Q: How does a binder cover a helical surface where oily leucines and isoleucines lie among charged side chains that are costly to bury unpaired? That is the problem posed by this DUF721 domain-containing protein from unclassified Candidatus Latescibacteria.

The target is: MRESKGHPSSISELLRELISDLGIEKRLAETRVCQIWKEVVGEGLSRETAVVSIKRGRLFVKVRTPSWRNELTFLRSQIISKLNRRVGKKVVREIVFL

The starting minibinder, our first reference, is: MSKLKKEVIKIIKDLKKEGIKKAKKEIKHKEDLKEIIDVIIEVADEYIDVAENIDDNPEILKDLALMGVLLYAATKKAIKLYLKAQKEAQ

The predicted pose of the binder on its target:
């Protein structure tokens, strides 16, 4: 619809472009991954996990019990796919279970 | 709510207000002013929402505060560039 969205023709588009250039948009997407973790893994698994941080595509997640860590490792690629689909771009490249 | 969480949310809210205040002082065109304020609010409020709805996590909360600082910096630069472009067009 709006053909000039990719060009800084308005002050709002200029601000959004600067947000992207400074890495703020990427950081926001990473923070949003941390927020939606519970929605992706479900309530049961979310009670057994705690998101620690996300840095350079690496999502660090603390797991309460070792047996759940093994189970979540088997699910890792599915979780990554769901997280990235929900955010709308490839933000998470790997998950490190602690 | 933890002390750190409260502080981070306050920092982001203060930076949001400062960005809006600076835009109101610098931009005369009402439509352009509304446009940049809408983006400032949209982005800052998303950071606040994440901070309010995430477990007390010092690294994520500090990262959110940093993102608030960067948003304010981007706002100031956008206003500067906008004013330069307006001057050249006039």
């Amino acid at each position: 619809m709006r053909e000039s969205k990719g060009h800084p023709s308005s002050i709002s588009e200029l601000l959004r472009e600067l947000i992207s250039d400074l890495g703020i948009e990427k950081r926001l997407a990473e923070t949003r991954v941390c927020q939606i973790w519970k929605e992706v893994v479900g309530e049961g698994l979310s009670r057994e996990t705690a998101v620690v941080s996300i840095k350079r595509g690496r999502l660090f997640v603390k797991v309460r019990t070792p047996s759940w860590r093994n189970e979540l490792t088997f699910l890792r690629s599915q979780i990554i796919s769901k997280l990235n689909r929900r955010v709308g771009k490839k933000v998470v490249r790997e998950i490190v279970f602690l | 709510m933890s002390k750190l969480k409260k502080e981070v949310i306050k920092i982001i809210k203060d930076l949001k207000k400062e960005g809006i205040k600076k835009a109101k002082k610098e931009i005369k065109h009402k439509e352009d002013l509304k446009e940049i304020i809408d983006v400032i609010i949209e982005v800052a409020d998303e950071y606040i929402d994440v901070a309010e709805n995430i477990d007390d996590n010092p690294e994520i909360l500090k990262d959110l505060a940093l993102m608030g600082v960067l948003l304010y910096a981007a706002t100031k630069k956008a206003i500067k560039l906008y004013l330069k472009a307006q001057k050249e067009a006039q």

A: It has to match both shape and polarity. Every structure and outcome here is computed, with no experimental confirmation.

Q: Binder V39 rests on target S12, L15 and R16, while A74 grazes target L15, L18, I19 and L22. True or false: a V39K, A74W mutant is predicted to bind about as well as the reference?

A: False; predicted binding is far worse. No reliable pose emerges, so buried charge and crowding are only possible explanations.

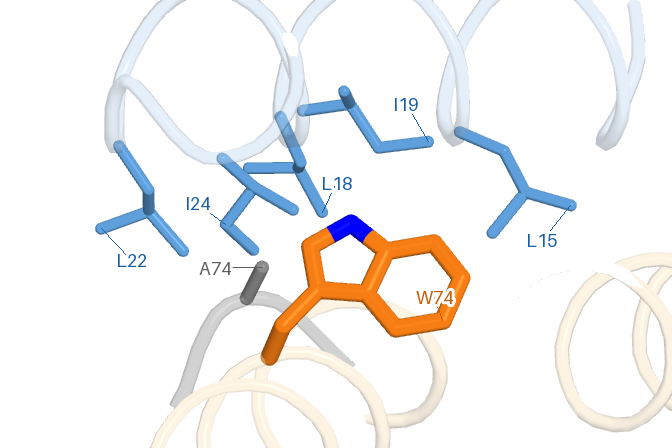
A74W is shown with target L15, L18, I19, L22 and I24, with the old side chain gray, the new orange and target residues blue. Only one of the repeated predictions is pictured each time, with dashes for its possible hydrogen bonds; the text counts only contacts that most of the models share.

Q: Binder E42 forms a salt bridge with target R16, and D49 hydrogen-bonds to target Q35. Say we make E42Q and D49E. Gain, loss or no real change?

A: A predicted gain, and this becomes the reference. Q42 hydrogen-bonds to target R16, while E49 pairs with target R32. Glutamate's extra reach may help, though neither substitution is isolated.

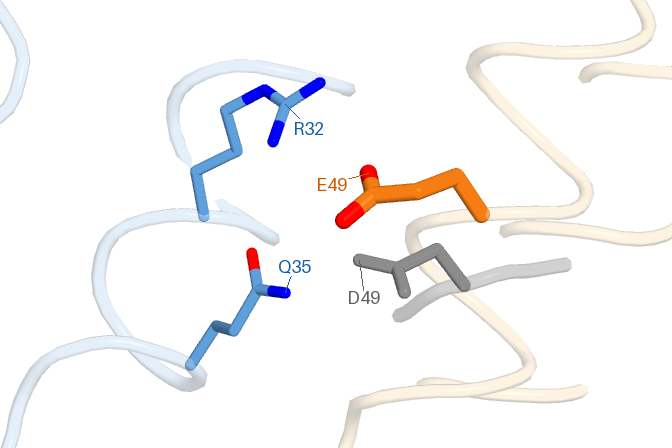
D49E is shown with target R32 and Q35.

Q: Binder M67 lies against target I24, R27 and L28, and T75 brushes target L15. Which way does predicted binding move with M67Q and T75V?

A: It stays about flat, so the reference stands. Q67 keeps only target R27, while V75 settles against target L15, perhaps offsetting the lost packing.

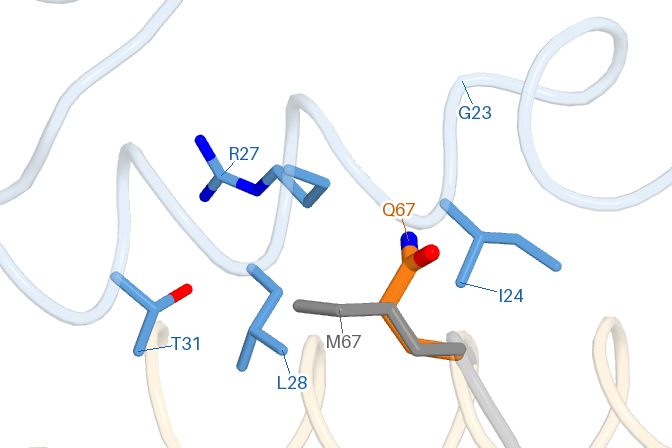
M67Q is shown with target I24, R27 and L28.

Q: Binder Y47 contacts target I24 and L28, V50 target L28 and R32, and A78 target L14 and L15. Do Y47F, V50I and A78V strengthen or weaken the modelled complex?

A: They strengthen it, and all are kept. F47 holds the same partners, I50 adds target T31 and Q35, and V78 adds target I11 and L18. Together they probably fill the interface more snugly.

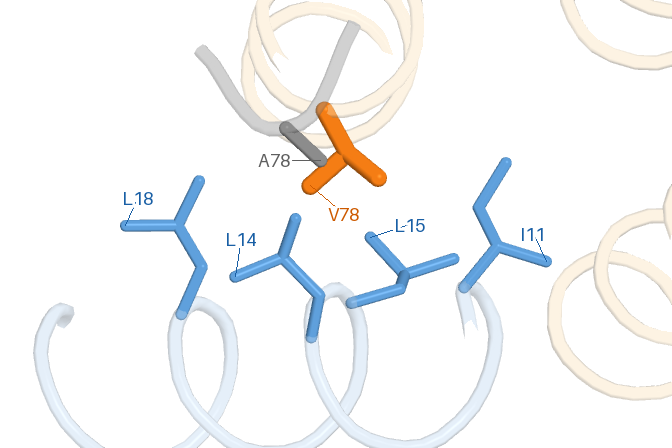
A78V is shown with target I11, L14, L15 and L18.

Q: Binder D63 pairs with target R27, and L81 leans on target L14. D63F with L81A leaves predicted binding about equal: true or false?

A: False; it is far worse. F63 lies against target R27 and T31 but cannot balance the arginine's charge, and A81 has no steady contact. Either could be responsible.

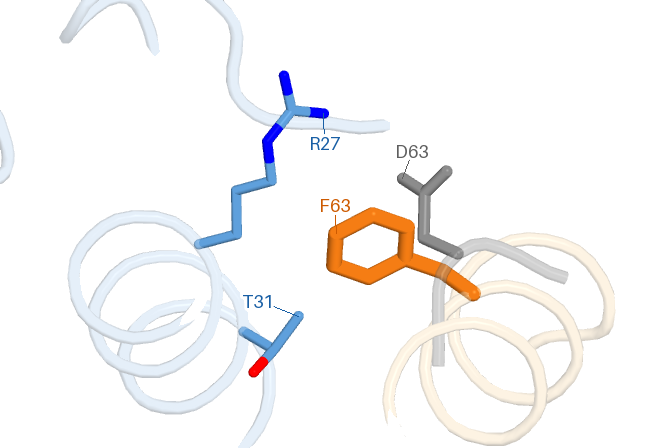
D63F is shown with target R27 and T31.

Q: Binder I36 sits against target I11 and L15, and N53 against target Q35. Would I36W with N53Q bring a gain, a loss or neither?

A: A large predicted loss. Both keep their partners, and Q53 adds a hydrogen bond to target Q35, but binder E49 loses its salt bridge to target R32. The added bulk may shift the helix.

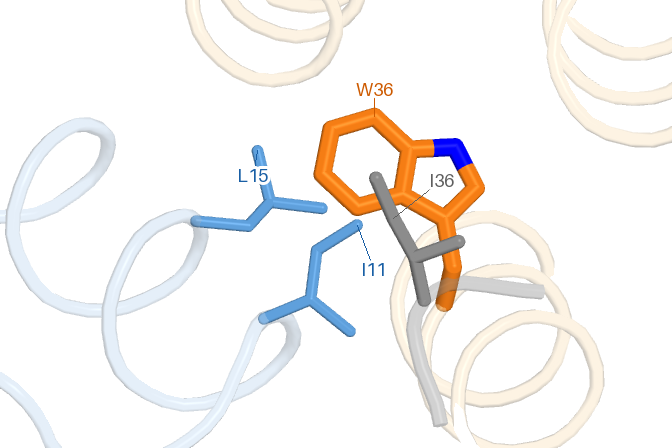
I36W is shown with target I11 and L15.

Q: Binder D63, L71 and A74 meet target R27, I19 and L18 respectively. Where does predicted binding go with D63N, L71R and A74L?

A: Sharply downward, with no dependable arrangement to inspect. Removing a charge pair while putting arginine on an oily patch is a plausible cause.

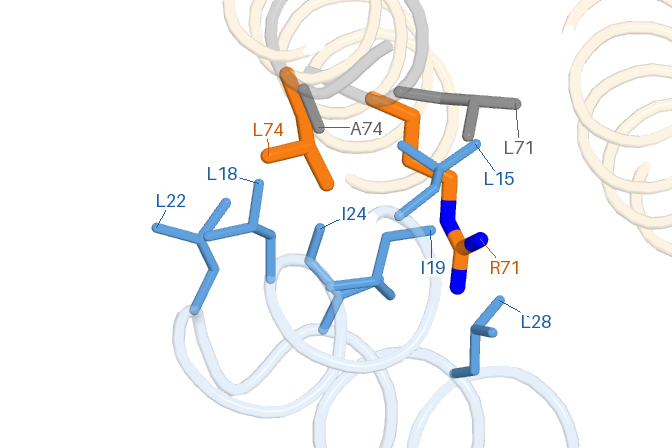
A74L and L71R are shown with target L15, L18, I19 and L22.

Q: Binder N53 touches target Q35, and E59 forms a salt bridge with target K55. Do N53S and E59L tighten or loosen the predicted complex?

A: Neither, so they are not kept. Binder S53 hydrogen-bonds to target Q35, and L59 merely skims target V52. The salt bridge may be dispensable, or its loss compensated.

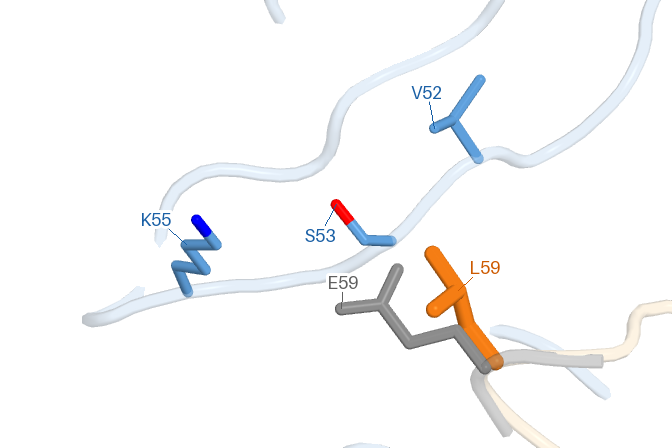
E59L is shown with target V52, S53 and K55.

Q: Binder D32 hardly reaches target I11, while F47 covers target I24 and L28. Is it true that a D32Y, F47Y mutant roughly matches the reference?

A: No, it is predicted to bind far worse. Y32 now rests on target I11 and Y47 keeps the same partners, so the contacts do not explain the drop.

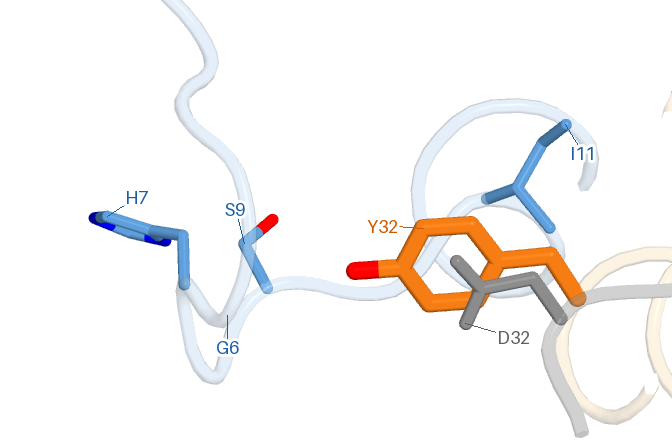
D32Y is shown with target G6, H7, S9 and I11.

Q: Binder D55 and D63 form salt bridges with target K38 and R27 respectively. Suppose we introduce D55E and D63Y. Gain, loss or little change?

A: A large predicted loss, with no trustworthy placement of the binder. Losing the charge opposite target R27 may again contribute.

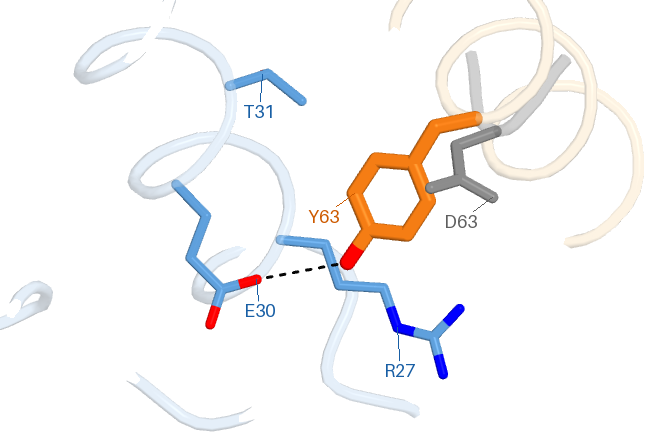
D63Y is shown with target R27, E30 and T31.

Q: Binder N53, L70 and A74 touch target Q35, I24 and L18 respectively. Which direction does computed binding take with N53Q, L70M and A74Y?

A: Steeply downward. Q53 hydrogen-bonds to target Q35, M70 keeps its partner, and Y74 spreads over target L18, I19, L22 and I24. Binder F47 loses target I24 and binder L71 loses target I19, suggesting that the ring displaces its neighbours.

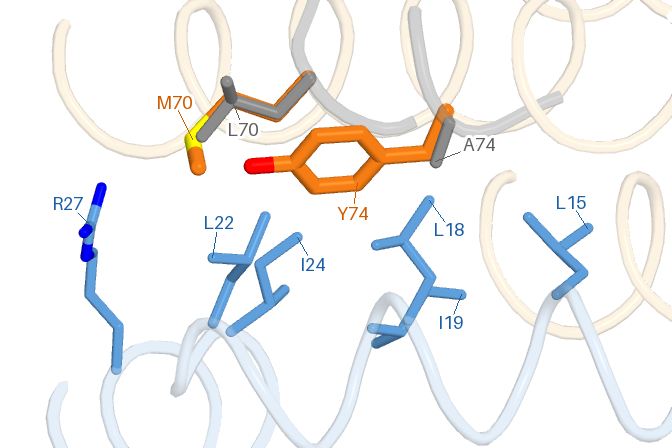
A74Y and L70M are shown with target L18, I19, L22 and I24.

Q: Binder E35 grazes target S10, I11 and S12, and L71 rests on target I19. Do E35M and L71Y strengthen or weaken predicted binding?

A: They weaken it greatly. M35 lies against target S10 and S12, and Y71 against target L15 and I19, but binder E46 and F47 lose packing. The new contacts may come at the expense of better ones.

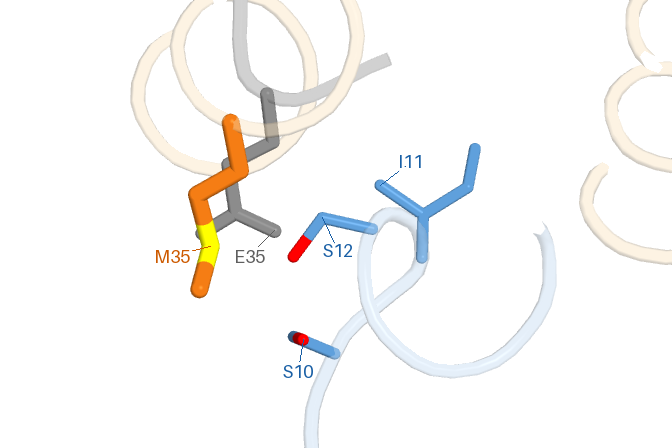
E35M is shown with target S10, I11 and S12.

Q: Binder D63 pairs with target R27, and A74 meets target L18. True or false: D63P with A74G binds about like the reference?

A: False; the prediction is far worse. P63 only brushes target R27, and G74 target L15, L18 and L22. Proline and glycine also tend to destabilize helices, which may compound the loss.

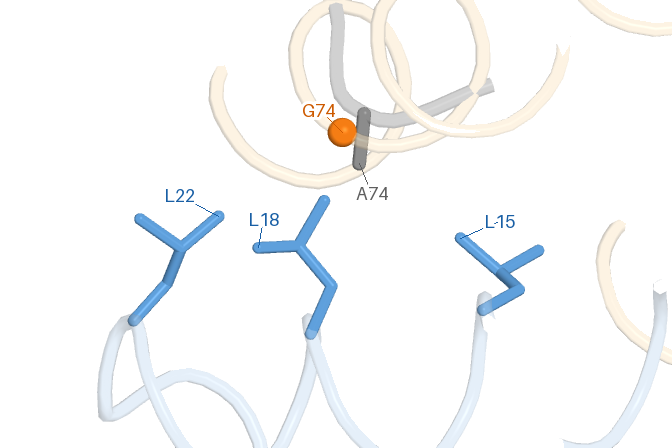
A74G is shown with target L15, L18 and L22.

Q: Binder I60 nestles against target T31 and C34, and L64 skims target T31. With I60N and L64N, should we expect gain, loss or no change?

A: A large loss is predicted. N60 barely reaches target R27, V52 and S53, and N64 still only skims target T31. Asparagine probably substitutes poorly for nonpolar packing here.

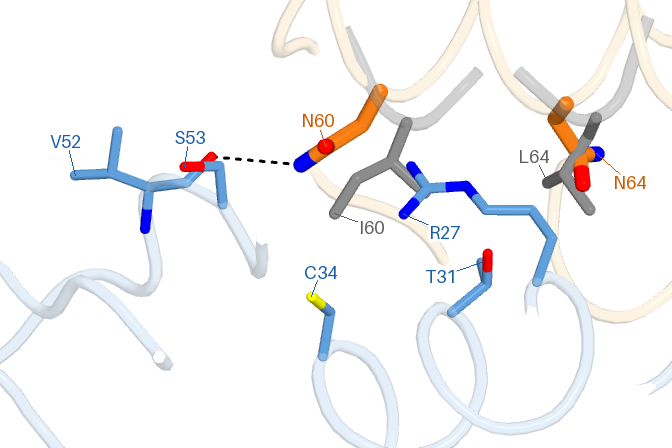
I60N and L64N are shown with target R27, T31, C34, V52 and S53.

Q: Binder V43 lightly touches target R16 and I19, and N53 rests on target Q35. Which way do V43Y and N53S move predicted binding?

A: Upward, giving a new reference. Y43 lies across target I19, E25 and L28 and hydrogen-bonds to that glutamate, while binder S53 hydrogen-bonds to target Q35. A ring with a polar tip seems suited to this mixed patch, though serine may share the credit.

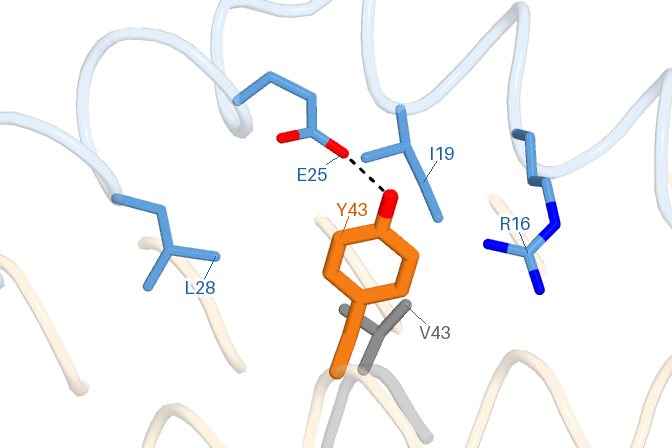
V43Y is shown with target R16, I19, E25 and L28.

Q: Binder L64 grazes target T31, and L70 contacts target I24. Do L64A and L70I make the modelled complex stronger or weaker?

A: Weaker. I70 adds target L22, but A64 has no steady contact and binder I50 loses target Q35. The leucine at 64 may support nearby packing.

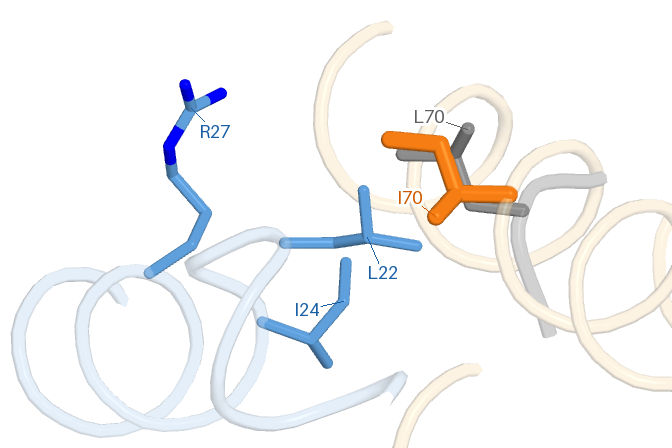
L70I is shown with target L22, I24 and R27.

Q: Binder Y43 spans target I19, E25 and L28, while L66 brushes target R27. Y43M with L66P leaves predicted binding much the same: true or false?

A: False; it is far worse. M43 keeps only target I19, losing the hydrogen bond. P66 makes no lasting contact and may distort its helix.

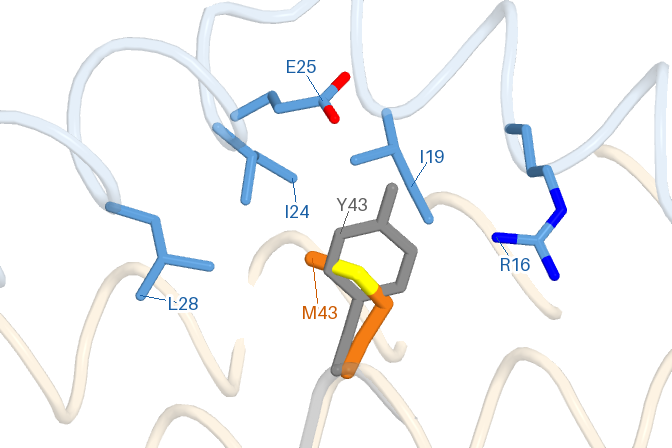
Y43M is shown with target I19, E25 and L28.

Q: Binder E49 now only grazes target R32 and Q35, and binder S53 hydrogen-bonds to that glutamine. Say we make E49Y and S53Y. Gain, loss or neither?

A: A large predicted loss. Both tyrosines scarcely touch target Q35, and the hydrogen bond disappears. The rings may be too bulky for this polar patch.

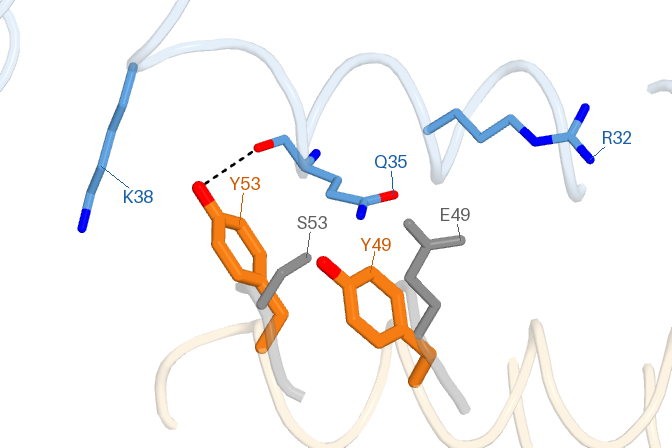
E49Y and S53Y are shown with target R32, Q35 and K38.

Q: Which design comes out best?

A: The one carrying E42Q, V43Y, Y47F, D49E, V50I, N53S and A78V, predicted to bind far better than the start: MSKLKKEVIKIIKDLKKEGIKKAKKEIKHKEDLKEIIDVIIQYADEFIEIAESIDDNPEILKDLALMGVLLYAATKKVIKLYLKAQKEAQ

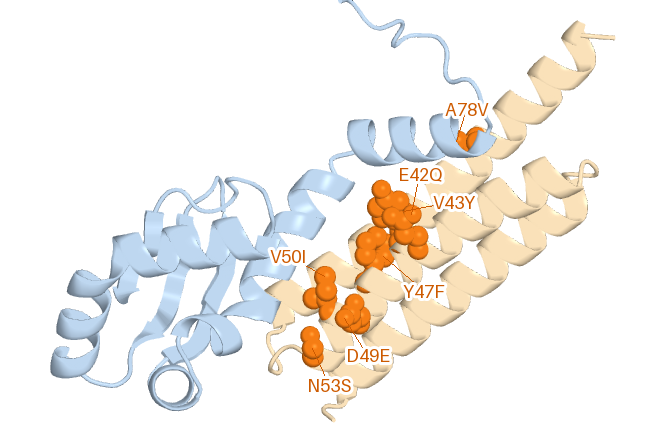
The final complex is shown with the target pale blue, the binder pale orange and side chains that differ from the start as orange spheres.

Q: So what does this target want from a binder?

A: The predictions favor a close-fitting nonpolar face. Binder I36, V39, L71, V78 and L81 cover the target stretch from I11 to I19, and binder F47, I50, I60 and M67 continue from target I24 to Q35. They also favor matched polar partners: binder Q42 for target R16, Y43 for target E25, E46 for target R32, S53 for target Q35 and D63 for target R27.

They disfavor replacing binder D63 or the small A74, large rings at 36, 49, 53 or 71, charged or polar groups at 39, 60 or 71, and proline within the helix. Because the substitutions come in groups, each of these preferences is an inference.